# Designing a minibinder against a TerB family protein

The target is a TerB family tellurite resistance protein from Bacteroidota, or possibly one domain of it.

Target sequence: MEQRDYLLREIEKMGVLIRAFFGIFSGTDNREVTEPAASLAELKSTMLSETGFDLDTFISLEEADKQDYISGFVGFNVLNVELLADLLTNISRQVDLPGRQTYLKAALHLYSLCNISDKTYVFARENKIHELTRLIESDGCV

Starting binder sequence: DEMFRKRKEQQTRFFTRLLRKAERKFGEKNPEEIELLKALLKAMKETDDPAEFKALQNAFLDVLKAIREAN

Folding the sequences together gives this model.
Amino acid sequence: MEQRDYLLREIEKMGVLIRAFFGIFSGTDNREVTEPAASLAELKSTMLSETGFDLDTFISLEEADKQDYISGFVGFNVLNVELLADLLTNISRQVDLPGRQTYLKAALHLYSLCNISDKTYVFARENKIHELTRLIESDGCV
Amino acid sequence: DEMFRKRKEQQTRFFTRLLRKAERKFGEKNPEEIELLKALLKAMKETDDPAEFKALQNAFLDVLKAIREAN
């Protein structure tokens, strides 16, 4: 019973954190992210301190190792993995990043992991994958 | 401190798996670099300093990246 409660709290904590930062980088209700580099630094620091998830490490890993890293965090259920992919996509759009392609490809990989694990939201997720694929292809043309 | 210990245990399991994969793939071609990865992992397990733990993780990842680029 204690372990089930711990797992649920970790899942909820991860989801709340990702959603909070998603709002900052979404661009839907905000005209412009005020200080994008500072917001990203806060995201990295907060996720590391609250959950142990190290975004810089995660982004630096090869794709097979990214999956292994994610699997070590009980807070990453399929829903939260998809939310992380959404967040990385928004960060890549709102922040001038060295290695922007790496963030985009990481997001695509995370959506693919969701497809393996879950069939419930295939249509909506496939639209996200399609749009992300187009963004990756166009990023090299600008 | 308790959060650091949990984080350390979690990350150590991940880096141990990374080392095993690297050893299988590069152990014959890059034996000196694999020994360096082993030493870095041992140091990660022994430190109680979060800043040192992070620096050792970064060093591990840098060595691994260099091995992959050499092959």

All structures and binding changes here are computed predictions, not measurements.

## The two helices facing the target's acidic residues

Problem: In round 1, what do binder changes F14→V and K54→F do? F14 rests against target L61, D68 and Y69, and K54 forms a salt bridge with target D54.

Solution: They are predicted to weaken binding greatly, so the starting design remains the running best. The variant cannot be placed reliably on the target. Losing the ring at 14, the charge at 54, or both may be responsible.

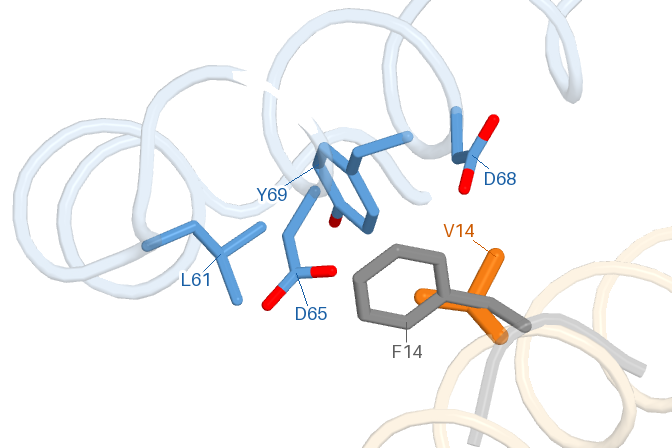
Binder F14→V beside target L61, D65, D68 and Y69, with the old side chain gray, the new one orange and target residues blue. In every panel, a dashed line is a polar contact in that particular model; a bond that most other predictions lack is treated as absent in the text.

Problem: How does the binder fare with K21→D and R68→Y in round 2? K21 forms salt bridges with target D65 and D68, and R68 with target E62 and D65.

Solution: The pair is expected to hurt badly and is dropped. No dependable complex emerges, probably because positive charges leave an acidic patch while a repelling negative one arrives.

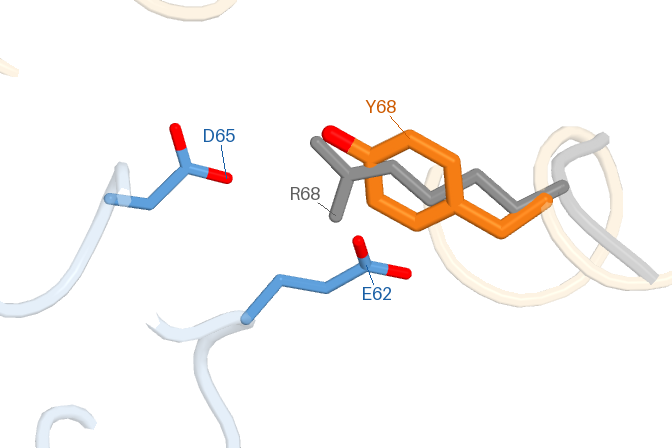
Binder R68→Y, overlaid on the earlier pose, near target E62 and D65.

Problem: What follows from binder changes L18→V and R68→K in round 3? L18 lies against target D65, while R68 pairs with target E62 and D65.

Solution: Binding is predicted to diminish, and neither change is kept. V18 has no stable contact, and K68 bridges only to target E62. Binder K21 loses its bridge to target D68, though binder K6 now meets target Y6. The shorter side chains may simply fail to reach target D65.

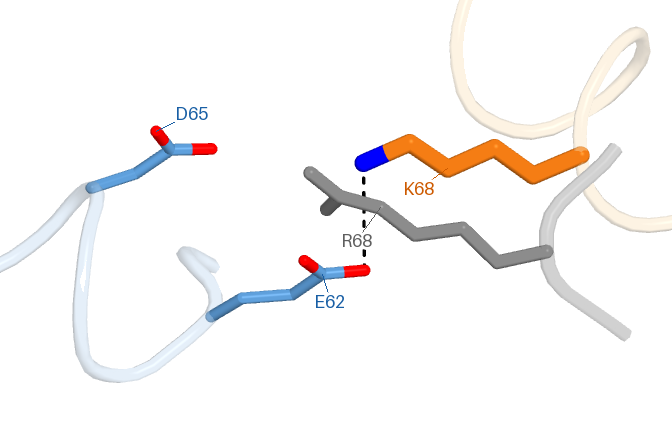
Binder R68→K beside target E62 and D65.

Problem: What if round 4 gives the binder M3→Q and K54→Y? M3 grazes target S49, and K54 pairs with target D54.

Solution: This is predicted to impair binding, so the starting design stays. Q3 makes no lasting contact, Y54 leans on target L48, and binder Q57 gains a hydrogen bond to target D54. These contacts seem a poor substitute for the salt bridge.

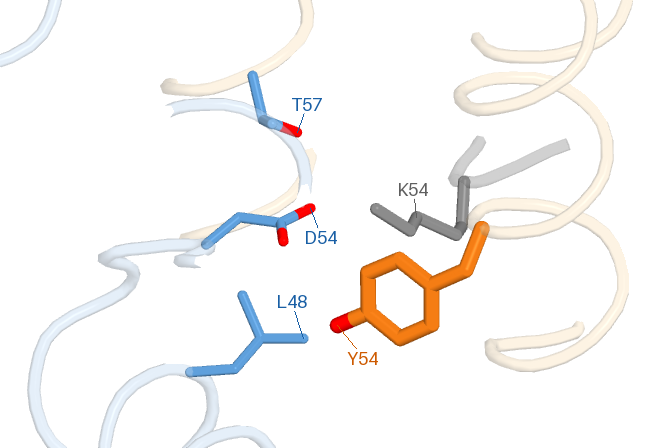
Binder K54→Y among target L48, D54 and T57.

## The middle of helix 1

Problem: What do binder changes Q11→D and R17→H bring in round 5? Q11 sits against target Y69, and R17 lies along target D68, forming a salt bridge.

Solution: Together they are predicted to strengthen binding, and the variant becomes the running best. D11 only brushes target G52 and Y69, while H17 stays against target D68 and hydrogen-bonds to it. Binder K54 gains a hydrogen bond to target T57, and binder L61 shifts from target T57 to target L61. Helix 3 may settle better, but neither change can be credited alone.

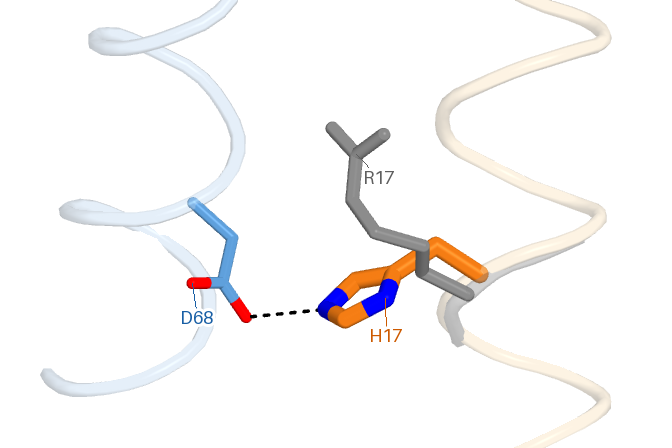
Binder R17→H next to target D68.

Problem: How do binder changes F14→M, Q57→R and R68→H play out in round 6? F14 touches target L61, D68 and Y69, Q57 skims target D54 and T57, and R68 contacts target E62 and bridges to D65.

Solution: They are predicted to impair binding severely and are discarded. With no trustworthy placement, the cause is uncertain. Methionine lacks a flat ring, and mostly neutral histidine probably suits an acidic patch less than arginine does.

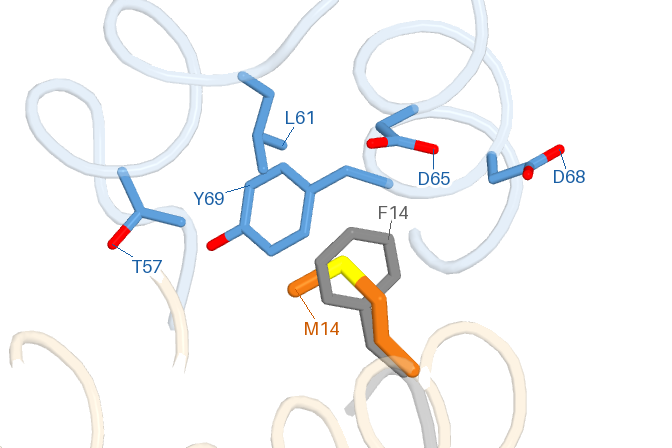
Binder F14→M, overlaid on the earlier pose, near target L61, D68 and Y69.

Problem: What happens in round 7 with H17→R and L18→Y in the binder? H17 hydrogen-bonds to target D68, and L18 rests on target D65.

Solution: The combination is expected to hurt greatly, leaving the running best unchanged. R17 forms a salt bridge with target D68, and Y18 presses against target L61 and D65. Binder L61 moves back to target T57, and binder K54 loses its hydrogen bond there. The bulky tyrosine may crowd the interface, though the contacts alone do not explain so large a drop.

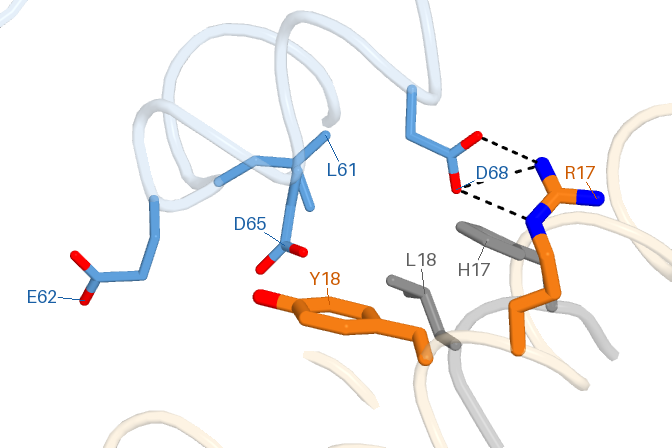
Binder L18→Y and H17→R with target L61, E62, D65 and D68.

Problem: Where do M3→I and F14→W take the binder in round 8? In the running best, M3 touches target E50, and F14 nestles among target L61, D68 and Y69.

Solution: Predicted binding weakens sharply, and both changes are set aside. The variant has no reliable bound position. Tryptophan is aromatic too, but may be too large for this site.

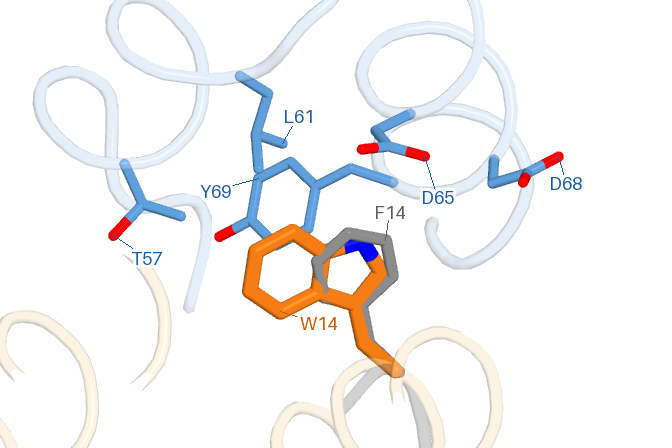
Binder F14→W, overlaid on the earlier pose, near target L61, D68 and Y69.

## The early turns of helices 1 and 3

Problem: What is the effect of binder changes R7→F, H17→F and L18→V in round 9? R7 lies against target L48 and G52, H17 hydrogen-bonds to target D68, and L18 meets target D65.

Solution: They are predicted to diminish binding greatly and are not kept. The modelled complex is too uncertain to show contacts. Phenylalanine cannot replace the hydrogen bond to target D68, and valine may again fall short.

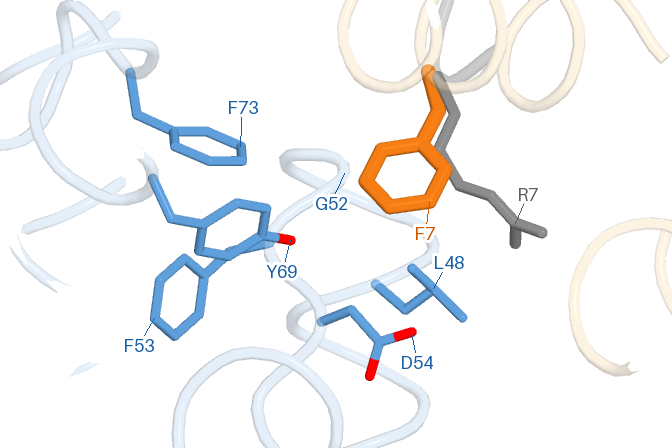
Binder R7→F, overlaid on the earlier pose, near target L48, G52, Y69 and F73.

Problem: In round 10, how does the binder respond to D49→S and K54→H? D49 sits in a loop without stable target contact, while K54 bridges to target D54 and hydrogen-bonds to target T57.

Solution: Much weaker binding is predicted, so the running best stands. S49 also makes no stable contact, H54 offers only a hydrogen bond to target D54, and binder L61 leaves target L61. As in round 4, the missing salt bridge is a likely cause.

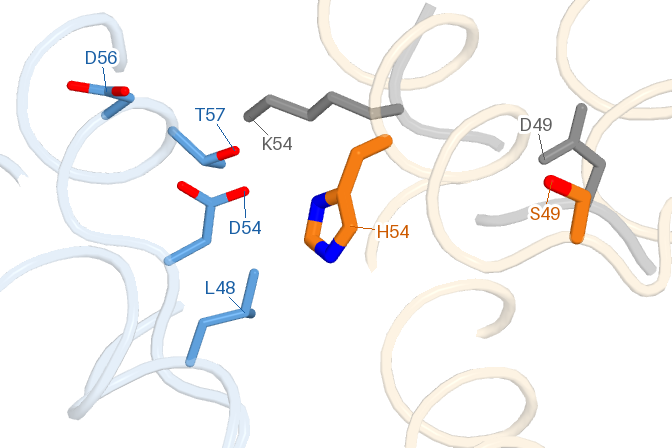
Binder K54→H and D49→S with target L48, D54, D56 and T57.

Problem: What comes of binder changes M3→Q, F14→M and L18→K in round 11? M3 contacts target E50, F14 contacts target L61, D68 and Y69, and L18 contacts target D65.

Solution: The set is expected to hurt severely and is dropped. No credible bound arrangement appears. Any attraction between the new lysine and target D65 apparently cannot offset the altered nonpolar packing.

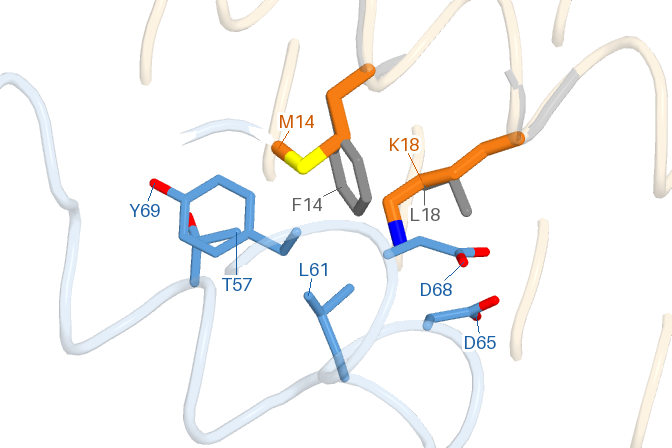
Binder F14→M and L18→K, overlaid on the earlier pose, near target L61, D65, D68 and Y69.

Problem: What do R7→N and Q10→R mean for the binder in round 12? R7 rests on target L48 and G52, while Q10 touches target F73 and hydrogen-bonds to the backbone of target G72.

Solution: The pair is predicted to boost binding and joins the running best. N7 grazes target T51 and G52, and R10 lies against target G72 and F73. Binder L61 moves from target L61 to T57, and binder K54 loses its hydrogen bond to target T57, so the contacts gained in round 5 seem dispensable. Arginine's long side chain may suit the ring of target F73, though the contacts give no clear explanation.

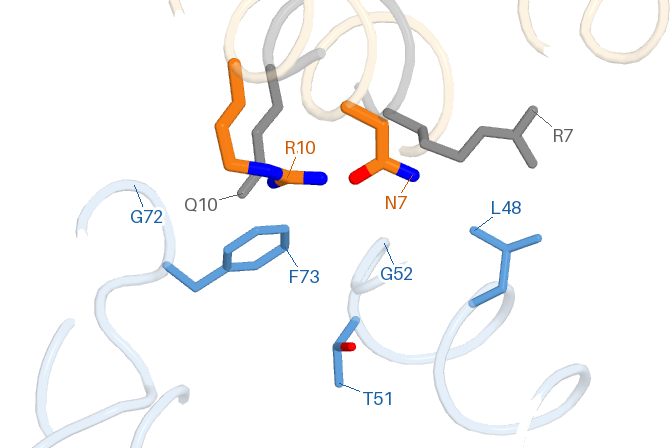
Binder Q10→R and R7→N with target L48, T51, G52, G72 and F73.

## The nonpolar center and its charged rim

Problem: What if round 13 puts F14→K and L61→K into the binder? F14 sits among target L61, D68 and Y69, and binder L61 touches target T57.

Solution: This is predicted to impair binding heavily, and neither change survives. The binder finds no dependable position. Despite the nearby target acids, these sites probably need nonpolar surface more than positive charge.

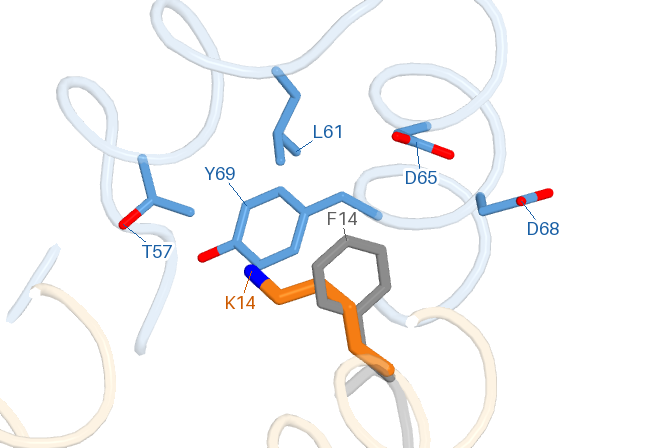
Binder F14→K, overlaid on the earlier pose, near target L61, D68 and Y69.

Problem: How does round 14 turn out, with binder changes K21→L, L61→T and R68→H? K21 pairs with target D65 and D68, L61 meets target T57, and R68 pairs with target E62 and D65.

Solution: Binding is predicted to weaken greatly, so the running best is retained. No reliable complex is modelled. As in round 2, removing positive charges opposite the acidic patch is a plausible reason.

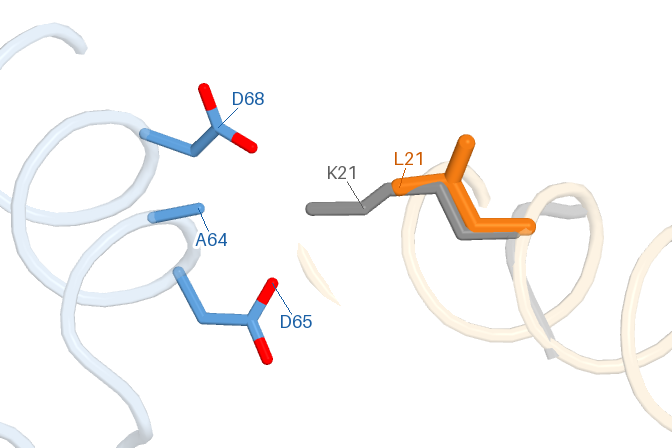
Binder K21→L, overlaid on the earlier pose, near target A64, D65 and D68.

Problem: What results from binder changes F14→L and L18→I in round 15? F14 lies against target L61, D68 and Y69, and L18 against target D65.

Solution: They are expected to hurt badly and are left behind. The binder's placement is too doubtful to read. Both side chains remain hydrophobic, which suggests that shape matters here as well.

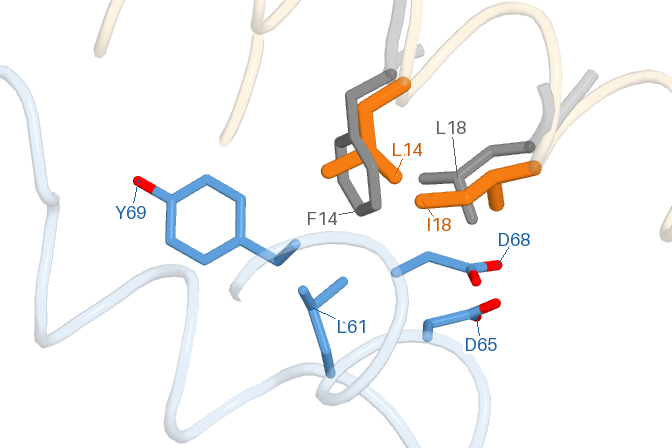
Binder F14→L and L18→I with target L61, D65, D68 and Y69.

Problem: In round 16, what do binder changes K6→R, H17→R and E69→A do? K6 and E69 have no stable target contact, and H17 hydrogen-bonds to target D68.

Solution: They are predicted to improve binding, giving a new running best. R6 rests on target Y6, R17 lies along target D68 with a salt bridge, and A69 makes no lasting contact. The tyrosine contact or the more positive overall charge may help, but no change is isolated. H17→R also appears in round 7, which makes L18→Y the likelier cause of that loss.

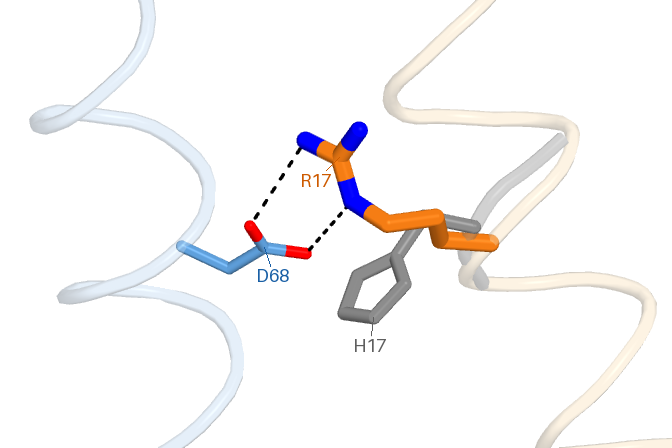
Binder H17→R next to target D68.

## The whole interface

The round 16 design is the overall best and is predicted to bind far better than the start, with a confidently modelled interface. It carries K6→R, R7→N, Q10→R, Q11→D and E69→A, with position 17 back to arginine.

Final binder sequence: DEMFRRNKERDTRFFTRLLRKAERKFGEKNPEEIELLKALLKAMKETDDPAEFKALQNAFLDVLKAIRAAN

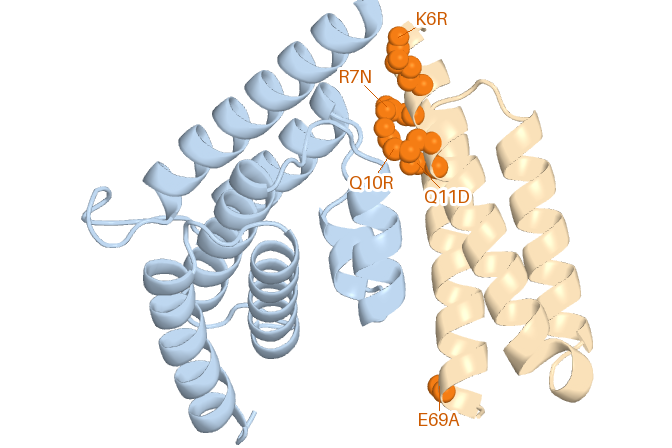
The final complex, with the target pale blue, the binder pale orange and side chains that differ from the start as orange spheres.

The predictions favor phenylalanine at binder position 14, against target L61, D68 and Y69, with leucines at binder 18 and 61 against target D65 and T57 respectively. Around this center they favor long, positive side chains: binder K21 and R68 facing the target's E62, D65 and D68 patch, and binder K54 facing target D54. Binder position 17 accepts arginine or histidine toward target D68. Arginines at binder 6 and 10, beside target Y6 and F73, accompany predicted gains.

The predictions disfavor resizing, reshaping or charging binder F14, L18 and L61, and removing the positive charge at binder 21, 54 or 68. Because every round combines changes, these preferences are inferred from recurring patterns.